Scientist: The site on this bacterial MarR-family transcriptional regulator mixes positively charged side chains with nonpolar patches and polar loops. How does a 63-residue minibinder cover the greasy parts without stranding the charged and polar groups?

The target is: MTEPVPLARLFAIAYRQLVDGLHERLAERGWTDVRPAFGFLLLALRAGPASLGDLPGVLGTSKQAVSKLVDRMVAAGYVERVPDPGDGRAKQVRLSSRGQALLAEVERIWVELEAAWEDAIGGARLAGLRSDLEQVLRSAHGGALPPVRTVA

The starting binder is: DLYEIMEEMFQEIIKNYEENGGDVEALKKFVDELFSKYDDSPYADEFFFAYMQVMPLIEELAQ

Predicted complex (target, then binder):
């Protein structure tokens, strides 16, 4: 009997496949300046500007690392630092117009990449897989999904 | 060879922390500078990911 591949190895392979696929498609569509770490800040800003002081908790990293990521994305033209309208001394980070366009493209590409999975196992099974994985992960973390930490 | 570089970096981080008497703020500056050396290298993304993982662990030392 062949031993099953450990789930940890399957998840690592799946993660790499999806992320590599994302960046390959971004490059094909002219987004040649996107680094892998940018996706975490894009997701954090999807619903609107975020307080610079809140981002370390949201991203699961330090203030210094957040500042460095923000600097890189400002330099690439995807985000901006702006004054907090409710507290003029505080700073927020928001997507620029170009950053909003990138996020929209990223979201379209995720749909495309997952469609290949849907072709392989069917939509009902894919939905079940997503639901079961979320359930397992939320159970381990008090009902919430923890911040995603980057891996090489 | 990336492995060897990462191993040496972690040893340097531990050594710096021990030599500076456990000064977490000094360690954070040292680590920030150490990882910055690789911003233009072929492995820049890998080093940036490692930096994002290491810095919160260092901050836990201050707790």
């Amino acid at each position: 009997m062949t031993e099953p591949v450990p789930l940890a190895r399957l998840f690592a392979i799946a993660y790499r496949q999806l992320v590599d696929g994302l960046h390959e498609r971004l490059a094909e569509r002219g987004w040649t300046d996107v680094r892998p770490a940018f996706g975490f800040l894009l997701l954090a800003l999807r619903a609107g500007p975020a307080s610079l002081g809140d981002l370390p908790g949201v991203l699961g990293t330090s203030k210094q690392a957040v500042s460095k990521l923000v600097d890189r994305m400002v330099a690439a033209g995807y985000v901006e630092r702006v004054p907090d309208p409710g507290d003029g001394r505080a700073k927020q980070v928001r997507l620029s117009s170009r950053g909003q366009a990138l996020l929209a493209e990223v979201e379209r590409i995720w749909v495309e990449l997952e469609a290949a999975w849907e072709d392989a196992i069917g939509g009902a099974r894919l939905a079940g897989l997503r639901s079961d994985l979320e359930q397992v992960l939320r159970s381990a973390h008090g009902g919430a999904l923890p911040p995603v930490r980057t891996v090489a | 060879d990336l492995y060897e570089i990462m191993e040496e970096m972690f040893q340097e981080i531990i050594k710096n922390y021990e030599e500076n008497g456990g000064d977490v703020e000094a360690l954070k500056k040292f680590v920030d500078e150490l990882f910055s050396k690789y911003d233009d290298s072929p492995y820049a993304d890998e080093f940036f990911f490692a930096y994002m993982q290491v810095m919160p662990l260092i901050e836990e030392l201050a707790q």

Colleague: Every structure and binding effect here is computed rather than measured. The binder meets the site mainly through its third helix. Each variant is built on and compared with the template, the best design so far.

Scientist: One variant changes that helix with Tyr51→His, Gln53→Ala, Pro56→Ala and Glu59→Met. On the target, Tyr51 rests against Ala65 and Lys68, Gln53 hydrogen-bonds to the Thr150 backbone, Pro56 touches Thr61 and Glu59 touches Ser62. Would dropping it mean missing a better binder?

Colleague: No, drop it; predicted binding declines sharply. No reliable bound arrangement emerges, and the blame can't be assigned to any single change.

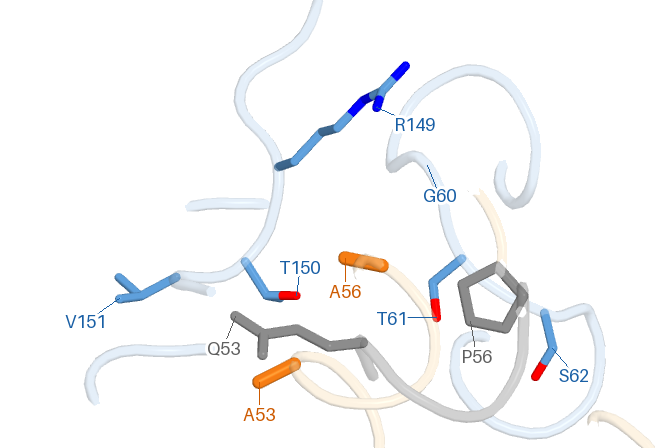
Gln53→Ala and Pro56→Ala, with old side chains gray, new ones orange, and target residues, including Thr61 and Thr150, blue. Throughout, dashed lines are the polar contacts of just the one model drawn; some don't hold up in repeat predictions, and the text doesn't count them.

Scientist: Binder Glu60, in the third helix, has no steady target contact. Could you help me understand how Glu60→Arg affects recognition?

Colleague: Predicted recognition is essentially the same. Arginine finds no partner either, so the template stays.

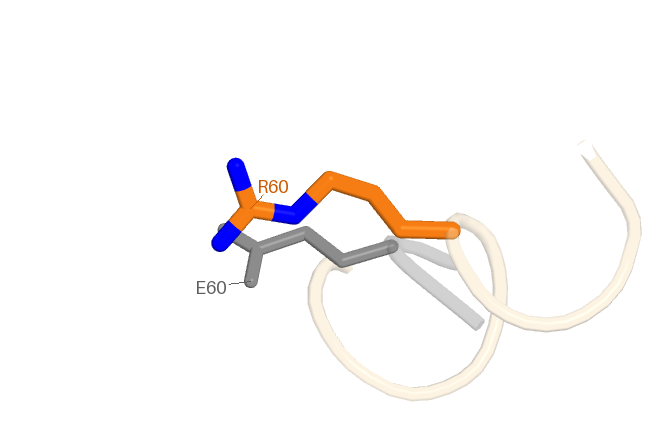
Glu60→Arg, with no target residue close enough to draw.

Scientist: Take Glu8→Lys in the first helix, with Phe49→Met, Ala50→Glu and Gln53→Arg in the third. Glu8 and Ala50 lack steady contacts, Phe49 lies against target Pro36, Ala37 and Thr150, and Gln53 has its Thr150 hydrogen bond. Is this a stronger or weaker candidate?

Colleague: Stronger, by the prediction, and it becomes the template. Met49 keeps the ring's partners, adding target Phe40 and a backbone hydrogen bond with Thr150. Arg53 trades the glutamine's bond for contact with target Val151, Glu50 grazes target Ala152, and Lys8 stays free. Binder Ser36 loses its hydrogen bond to target Lys68. Flexible methionine may fit better than a rigid ring, but its contribution isn't isolated.

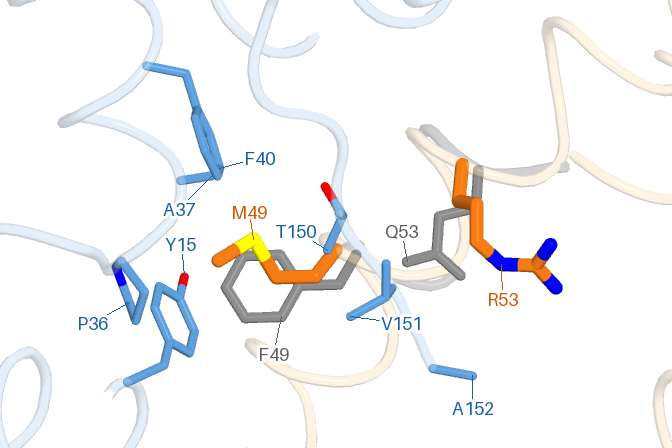
Phe49→Met and Gln53→Arg near target Pro36, Ala37, Phe40, Thr150 and Val151.

Scientist: Binder Tyr51 still leans on target Ala65 and Lys68. Is Tyr51→Met predicted to bind more strongly?

Colleague: No, it's expected to bind more weakly. Methionine touches the same residues, and binder Ser36 even regains its hydrogen bond. Perhaps a broad ring covers the alanine and the lysine's hydrocarbon stem better than a thin chain does.

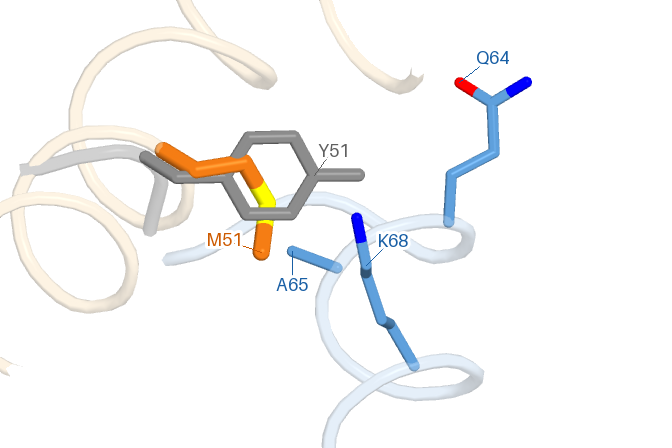
Tyr51→Met beside target Gln64, Ala65 and Lys68.

Scientist: Binder Lys28, in the second helix, only brushes target Gln64. I'm tempted to drop Lys28→Leu. Would I miss a better binder?

Colleague: No, modelled binding is about the same. Leucine also just brushes Gln64, probably too lightly for its chemistry to matter.

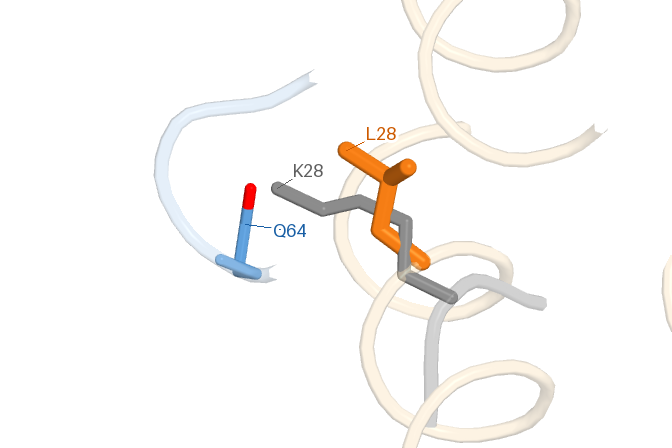
Lys28→Leu beside target Gln64.

Scientist: Binder Met52, in the third helix, sits against target Thr61 and shares a backbone hydrogen bond with it. What does Met52→Lys do to recognition?

Colleague: Predicted recognition suffers badly, leaving no dependable pose. This single change suggests that the spot is unsuited to positive charge, likely because lysine would shed water without gaining an acidic partner.

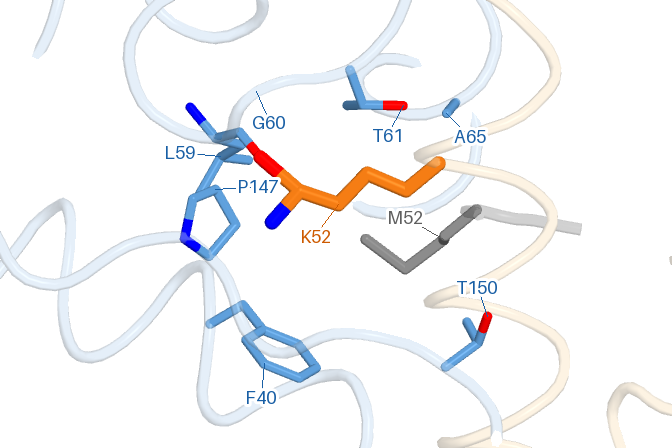
Met52→Lys among target Phe40, Leu59, Thr61, Ala65 and Thr150.

Scientist: Consider Phe30→Tyr, Tyr43→Glu, Met49→Leu and Met55→Gln. Phe30 in the second helix and Tyr43 in a loop have no steady contacts. Met49 meets target Pro36, Ala37, Phe40 and Thr150, while Met55, further along the third helix, meets target Gln64. Stronger or weaker?

Colleague: Neither; it's predicted to be equivalent and isn't kept. Leu49 loses Thr150, and binder Asp32 loses its salt bridge to target Lys68. However, Gln55 touches target Thr61 and hydrogen-bonds to Ser62, and binder Met52 reaches target Leu69. Gains and losses may cancel.

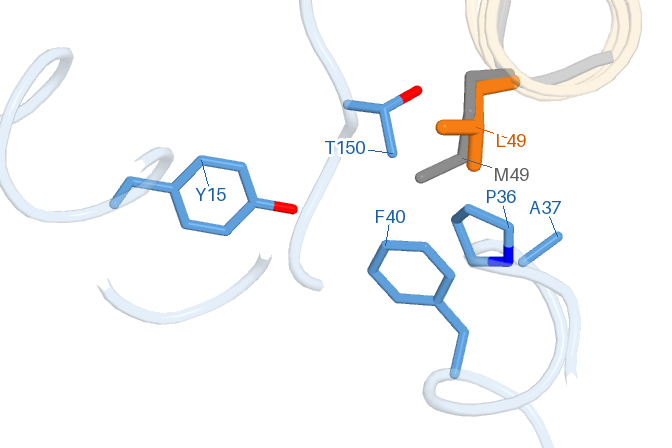
Met49→Leu near target Pro36, Ala37, Phe40 and Thr150.

Scientist: Binder Pro56 rests on target Thr61. Is Pro56→Gly predicted to bind more strongly?

Colleague: Yes, computed binding improves, and this becomes the template. Glycine only skims target Gly60, Thr61, Ser62 and Arg149, but its neighbours gain: binder Met52 reaches target Leu69, and Met55 adds target Ser62 and Ala65. Removing proline's rigid ring may let the helix settle closer.

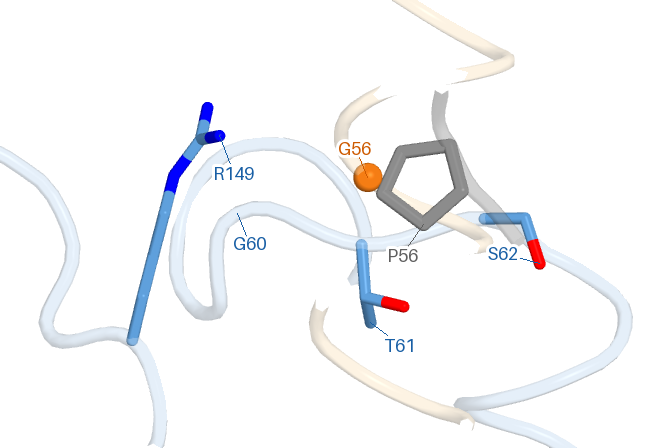
Pro56→Gly beside target Gly60, Thr61, Ser62 and Arg149.

Scientist: On this template, binder Lys28 still grazes target Gln64. Would skipping Lys28→Leu cost me a better binder now?

Colleague: No, predicted binding hardly moves. Leucine grazes target Ser62 as well as Gln64, but apparently remains peripheral.

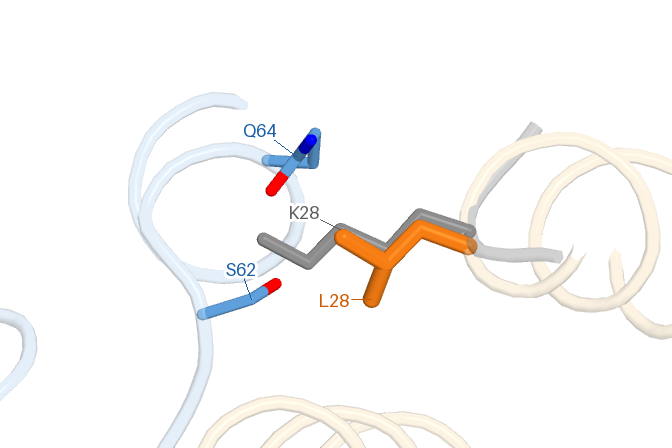
Lys28→Leu near target Ser62 and Gln64.

Scientist: Binder Ile5, in the first helix, has no lasting target contact. I wonder how Ile5→Thr affects recognition.

Colleague: It looks essentially unchanged in the prediction, probably because threonine also stays off the interface.

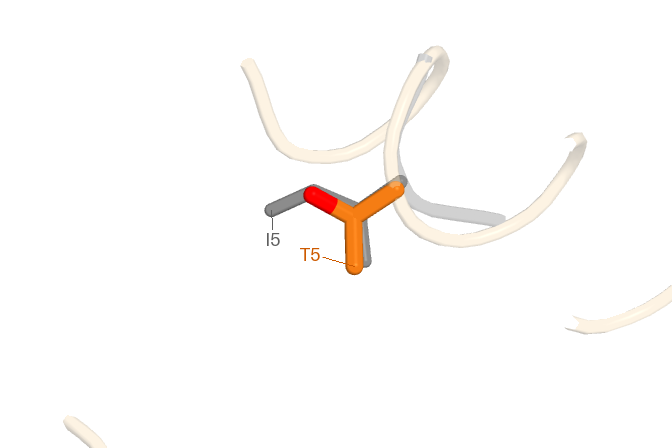
Ile5→Thr, with no target residue within drawing range.

Scientist: What about Phe48→Leu, Tyr51→Ser, Met52→Leu and Met55→Phe, all in the third helix? On the target, Phe48 contacts Ala37, Lys68, Leu69 and Arg72; Tyr51 covers Ala65 and Lys68; Met52 engages Thr61 and Leu69; and Met55 meets Ser62, Gln64 and Ala65. A stronger or weaker candidate?

Colleague: Far weaker, the prediction says, with no trustworthy pose. Losing both original rings while reshaping their neighbours plausibly spoils the fit, though the effects can't be separated.

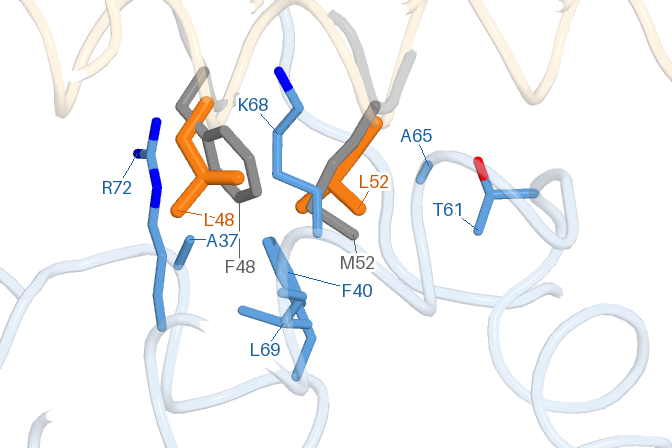
Phe48→Leu and Met52→Leu among target Ala37, Thr61, Lys68, Leu69 and Arg72.

Scientist: Another variant combines Ser36→Gly in the second helix with Met55→Gln, Leu57→Ala and Glu60→Pro in the third. On the target, Ser36 brushes Lys68, Met55 meets Ser62, Gln64 and Ala65, Leu57 grazes Arg149, and Glu60 now forms a salt bridge with Arg149. Is it predicted to bind more strongly?

Colleague: No, modelled binding is weaker. Gln55 keeps Ser62 and Ala65 and hydrogen-bonds to the serine, but the other changed positions lose their contacts. Glycine and proline may also loosen their helices.

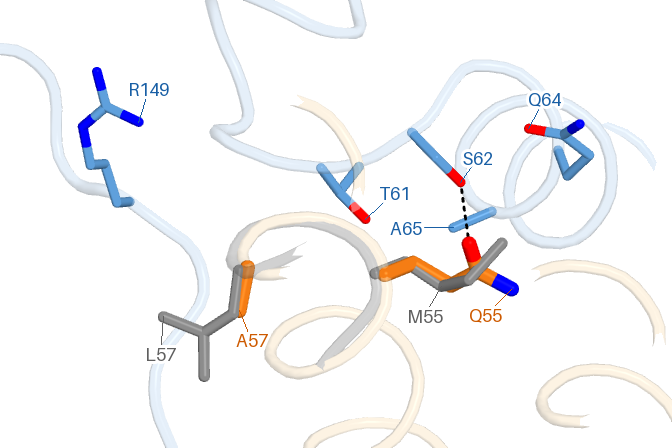
Met55→Gln and Leu57→Ala near target Ser62, Gln64, Ala65 and Arg149.

Scientist: Binder Gly56 skims target Gly60, Thr61, Ser62 and Arg149. If I drop Gly56→Met, do I miss a better binder?

Colleague: No, drop it; predicted binding falls steeply. Methionine presses against Gly60 and Arg149, while target Gln64 loses binder Met55 and picks up binder Lys28. With glycine beating proline and methionine far behind glycine, I infer that bulk here disturbs how the helix sits. The earlier alanine came with other changes, so it can't test that idea.

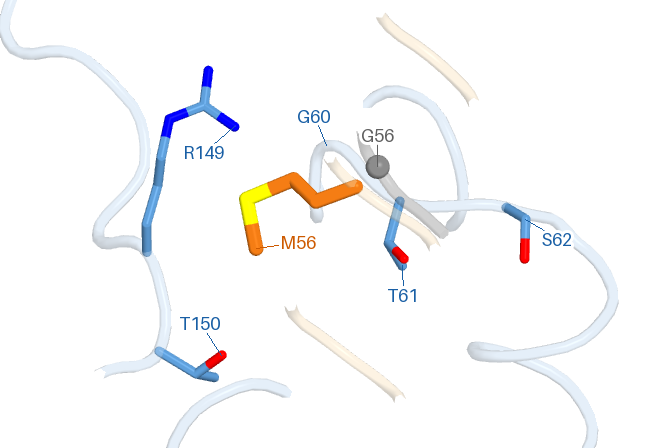
Gly56→Met beside target Gly60, Thr61, Ser62 and Arg149.

Scientist: Binder Phe10, in the first helix, doesn't steadily touch the target. How does recognition respond to Phe10→Met?

Colleague: Computed recognition stays about level. Methionine makes no steady contact either, which probably explains it.

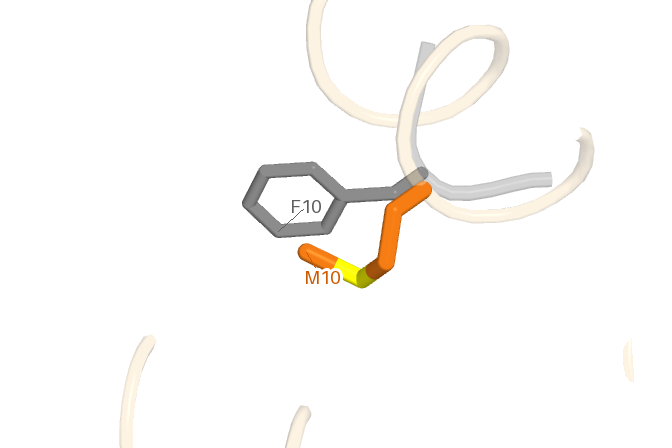
Phe10→Met, with no target residue near enough to show.

Scientist: Take Asp32→Leu in the second helix, with Asp45→Tyr, Phe48→Met and Tyr51→Gln in the third. On the target, Asp32 pairs with Lys68, Asp45 pairs with Arg35 and touches Pro36, and the rings cover Ala37, Ala65, Lys68, Leu69 and Arg72. Would that be stronger or weaker?

Colleague: Much weaker, as modelled, and no convincing complex forms. Removing salt bridges and aromatic packing together probably costs too much, but their shares are unknown.

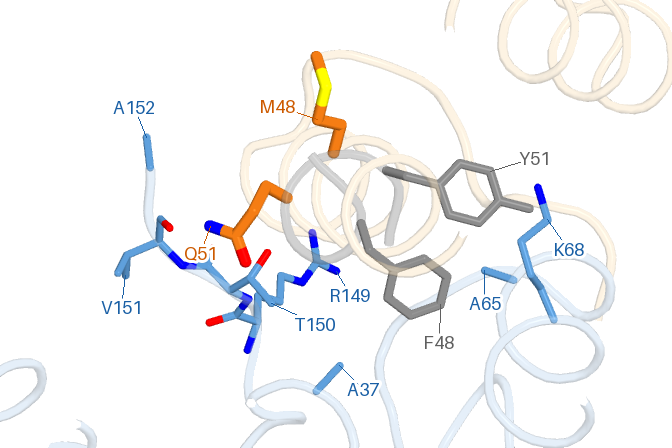
Phe48→Met and Tyr51→Gln, laid onto the template's pose, near target Ala37, Ala65, Lys68 and Thr150.

Scientist: Binder Met9, in the first helix, lacks a steady target partner. Is Met9→Ala predicted to bind more strongly?

Colleague: No, the prediction is comparable. Alanine has no partner either, so the longer chain seems dispensable to the interface.

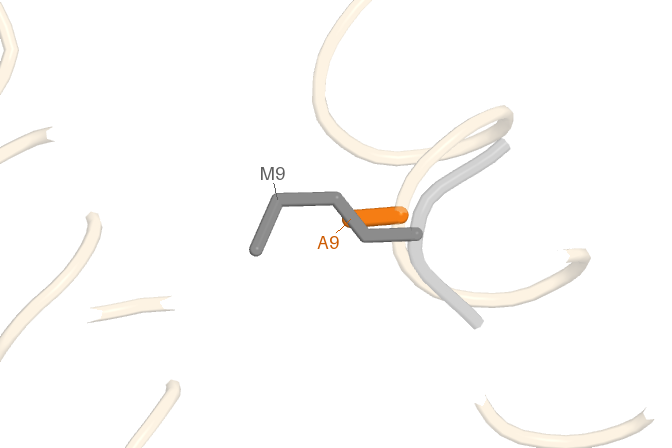
Met9→Ala, with no target residue close enough to draw.

Scientist: In the third helix, there's Asp45→Trp, Phe48→Gly, Glu50→Tyr and Leu57→Gln. On the target, Asp45 holds Arg35 and Pro36, Phe48 meets Ala37, Lys68, Leu69 and Arg72, Glu50 brushes Thr150 and Ala152, and Leu57 brushes Arg149. Would leaving this variant out lose a better binder?

Colleague: No, expected binding is far worse, with no credible pose. I suspect the lost charge pair and the gap left by the phenyl ring, though neither is tested alone.

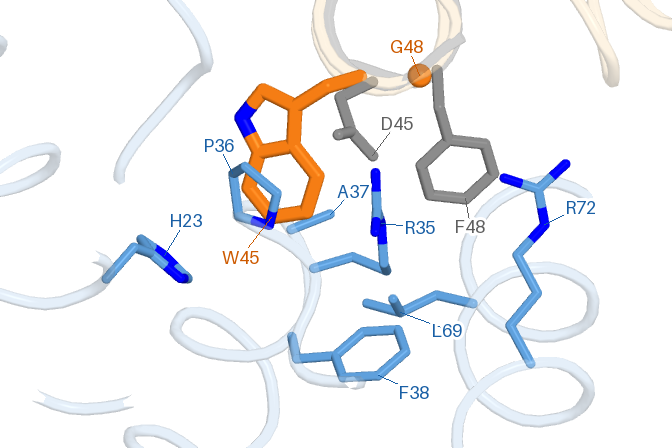
Asp45→Trp and Phe48→Gly, laid onto the template's pose, near target Arg35, Pro36, Ala37, Leu69 and Arg72.

Scientist: Given that binder Glu60 pairs with target Arg149 in this template, could you explain the effect of Glu60→Arg on recognition?

Colleague: Predicted recognition is essentially the same, although the salt bridge disappears and arginine finds no steady contact. Perhaps that bridge is exposed to water and contributes little.

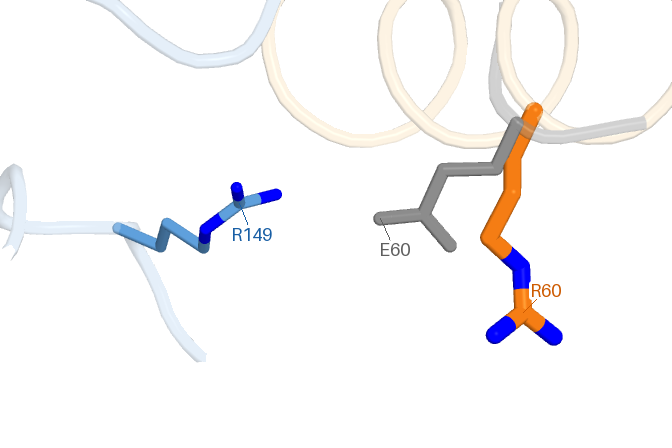
Glu60→Arg beside target Arg149.

Scientist: Binder Glu59 lies against target Ser62. Would Glu59→Leu make a stronger or weaker candidate?

Colleague: Weaker, according to the prediction. Leucine leaves Ser62 and only grazes target Thr61. A polar side chain probably suits this hydroxyl-bearing loop better.

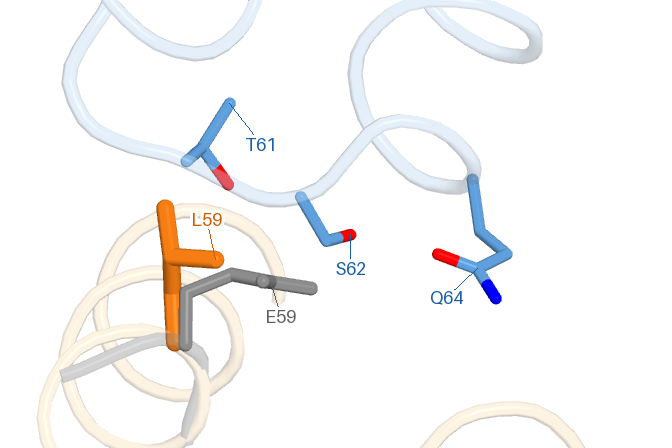
Glu59→Leu near target Thr61, Ser62 and Gln64.

Scientist: Which design comes out best overall?

Colleague: The template carrying Glu8→Lys, Phe49→Met, Ala50→Glu, Gln53→Arg and Pro56→Gly. It is predicted to bind far better than the start, with a confidently modelled interface.

Its sequence is: DLYEIMEKMFQEIIKNYEENGGDVEALKKFVDELFSKYDDSPYADEFFMEYMRVMGLIEELAQ

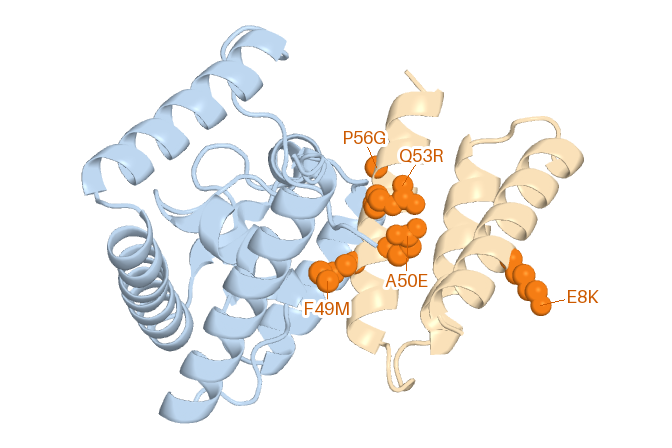
The final complex, with the target pale blue, the binder pale orange, and side chains that differ from the start as orange spheres.

Scientist: So what does this target want from a binder?

Colleague: The predictions favor a largely nonpolar face on the third helix, built from Phe48, Met49, Tyr51, Met52 and Met55. Single changes support tyrosine over methionine at 51, methionine over lysine at 52, and glycine at 56, where leaving room seems to help the neighbours pack. Evidence for 48, 49 and 55 comes from contacts and combined changes, and one combination tolerates Leu49 and Gln55.

Around that face, binder Asp32, Asp39 and Asp45 pair with target Lys68, Arg72 and Arg35 respectively, though their individual worth is untested. Polar Glu59 is preferred to leucine, while the tested changes at binder positions 5, 9, 10 and 28, and charge reversal at 60, matter little. The predictions favor avoiding lysine at 52, bulk at 56, and combinations that strip away the central aromatic rings.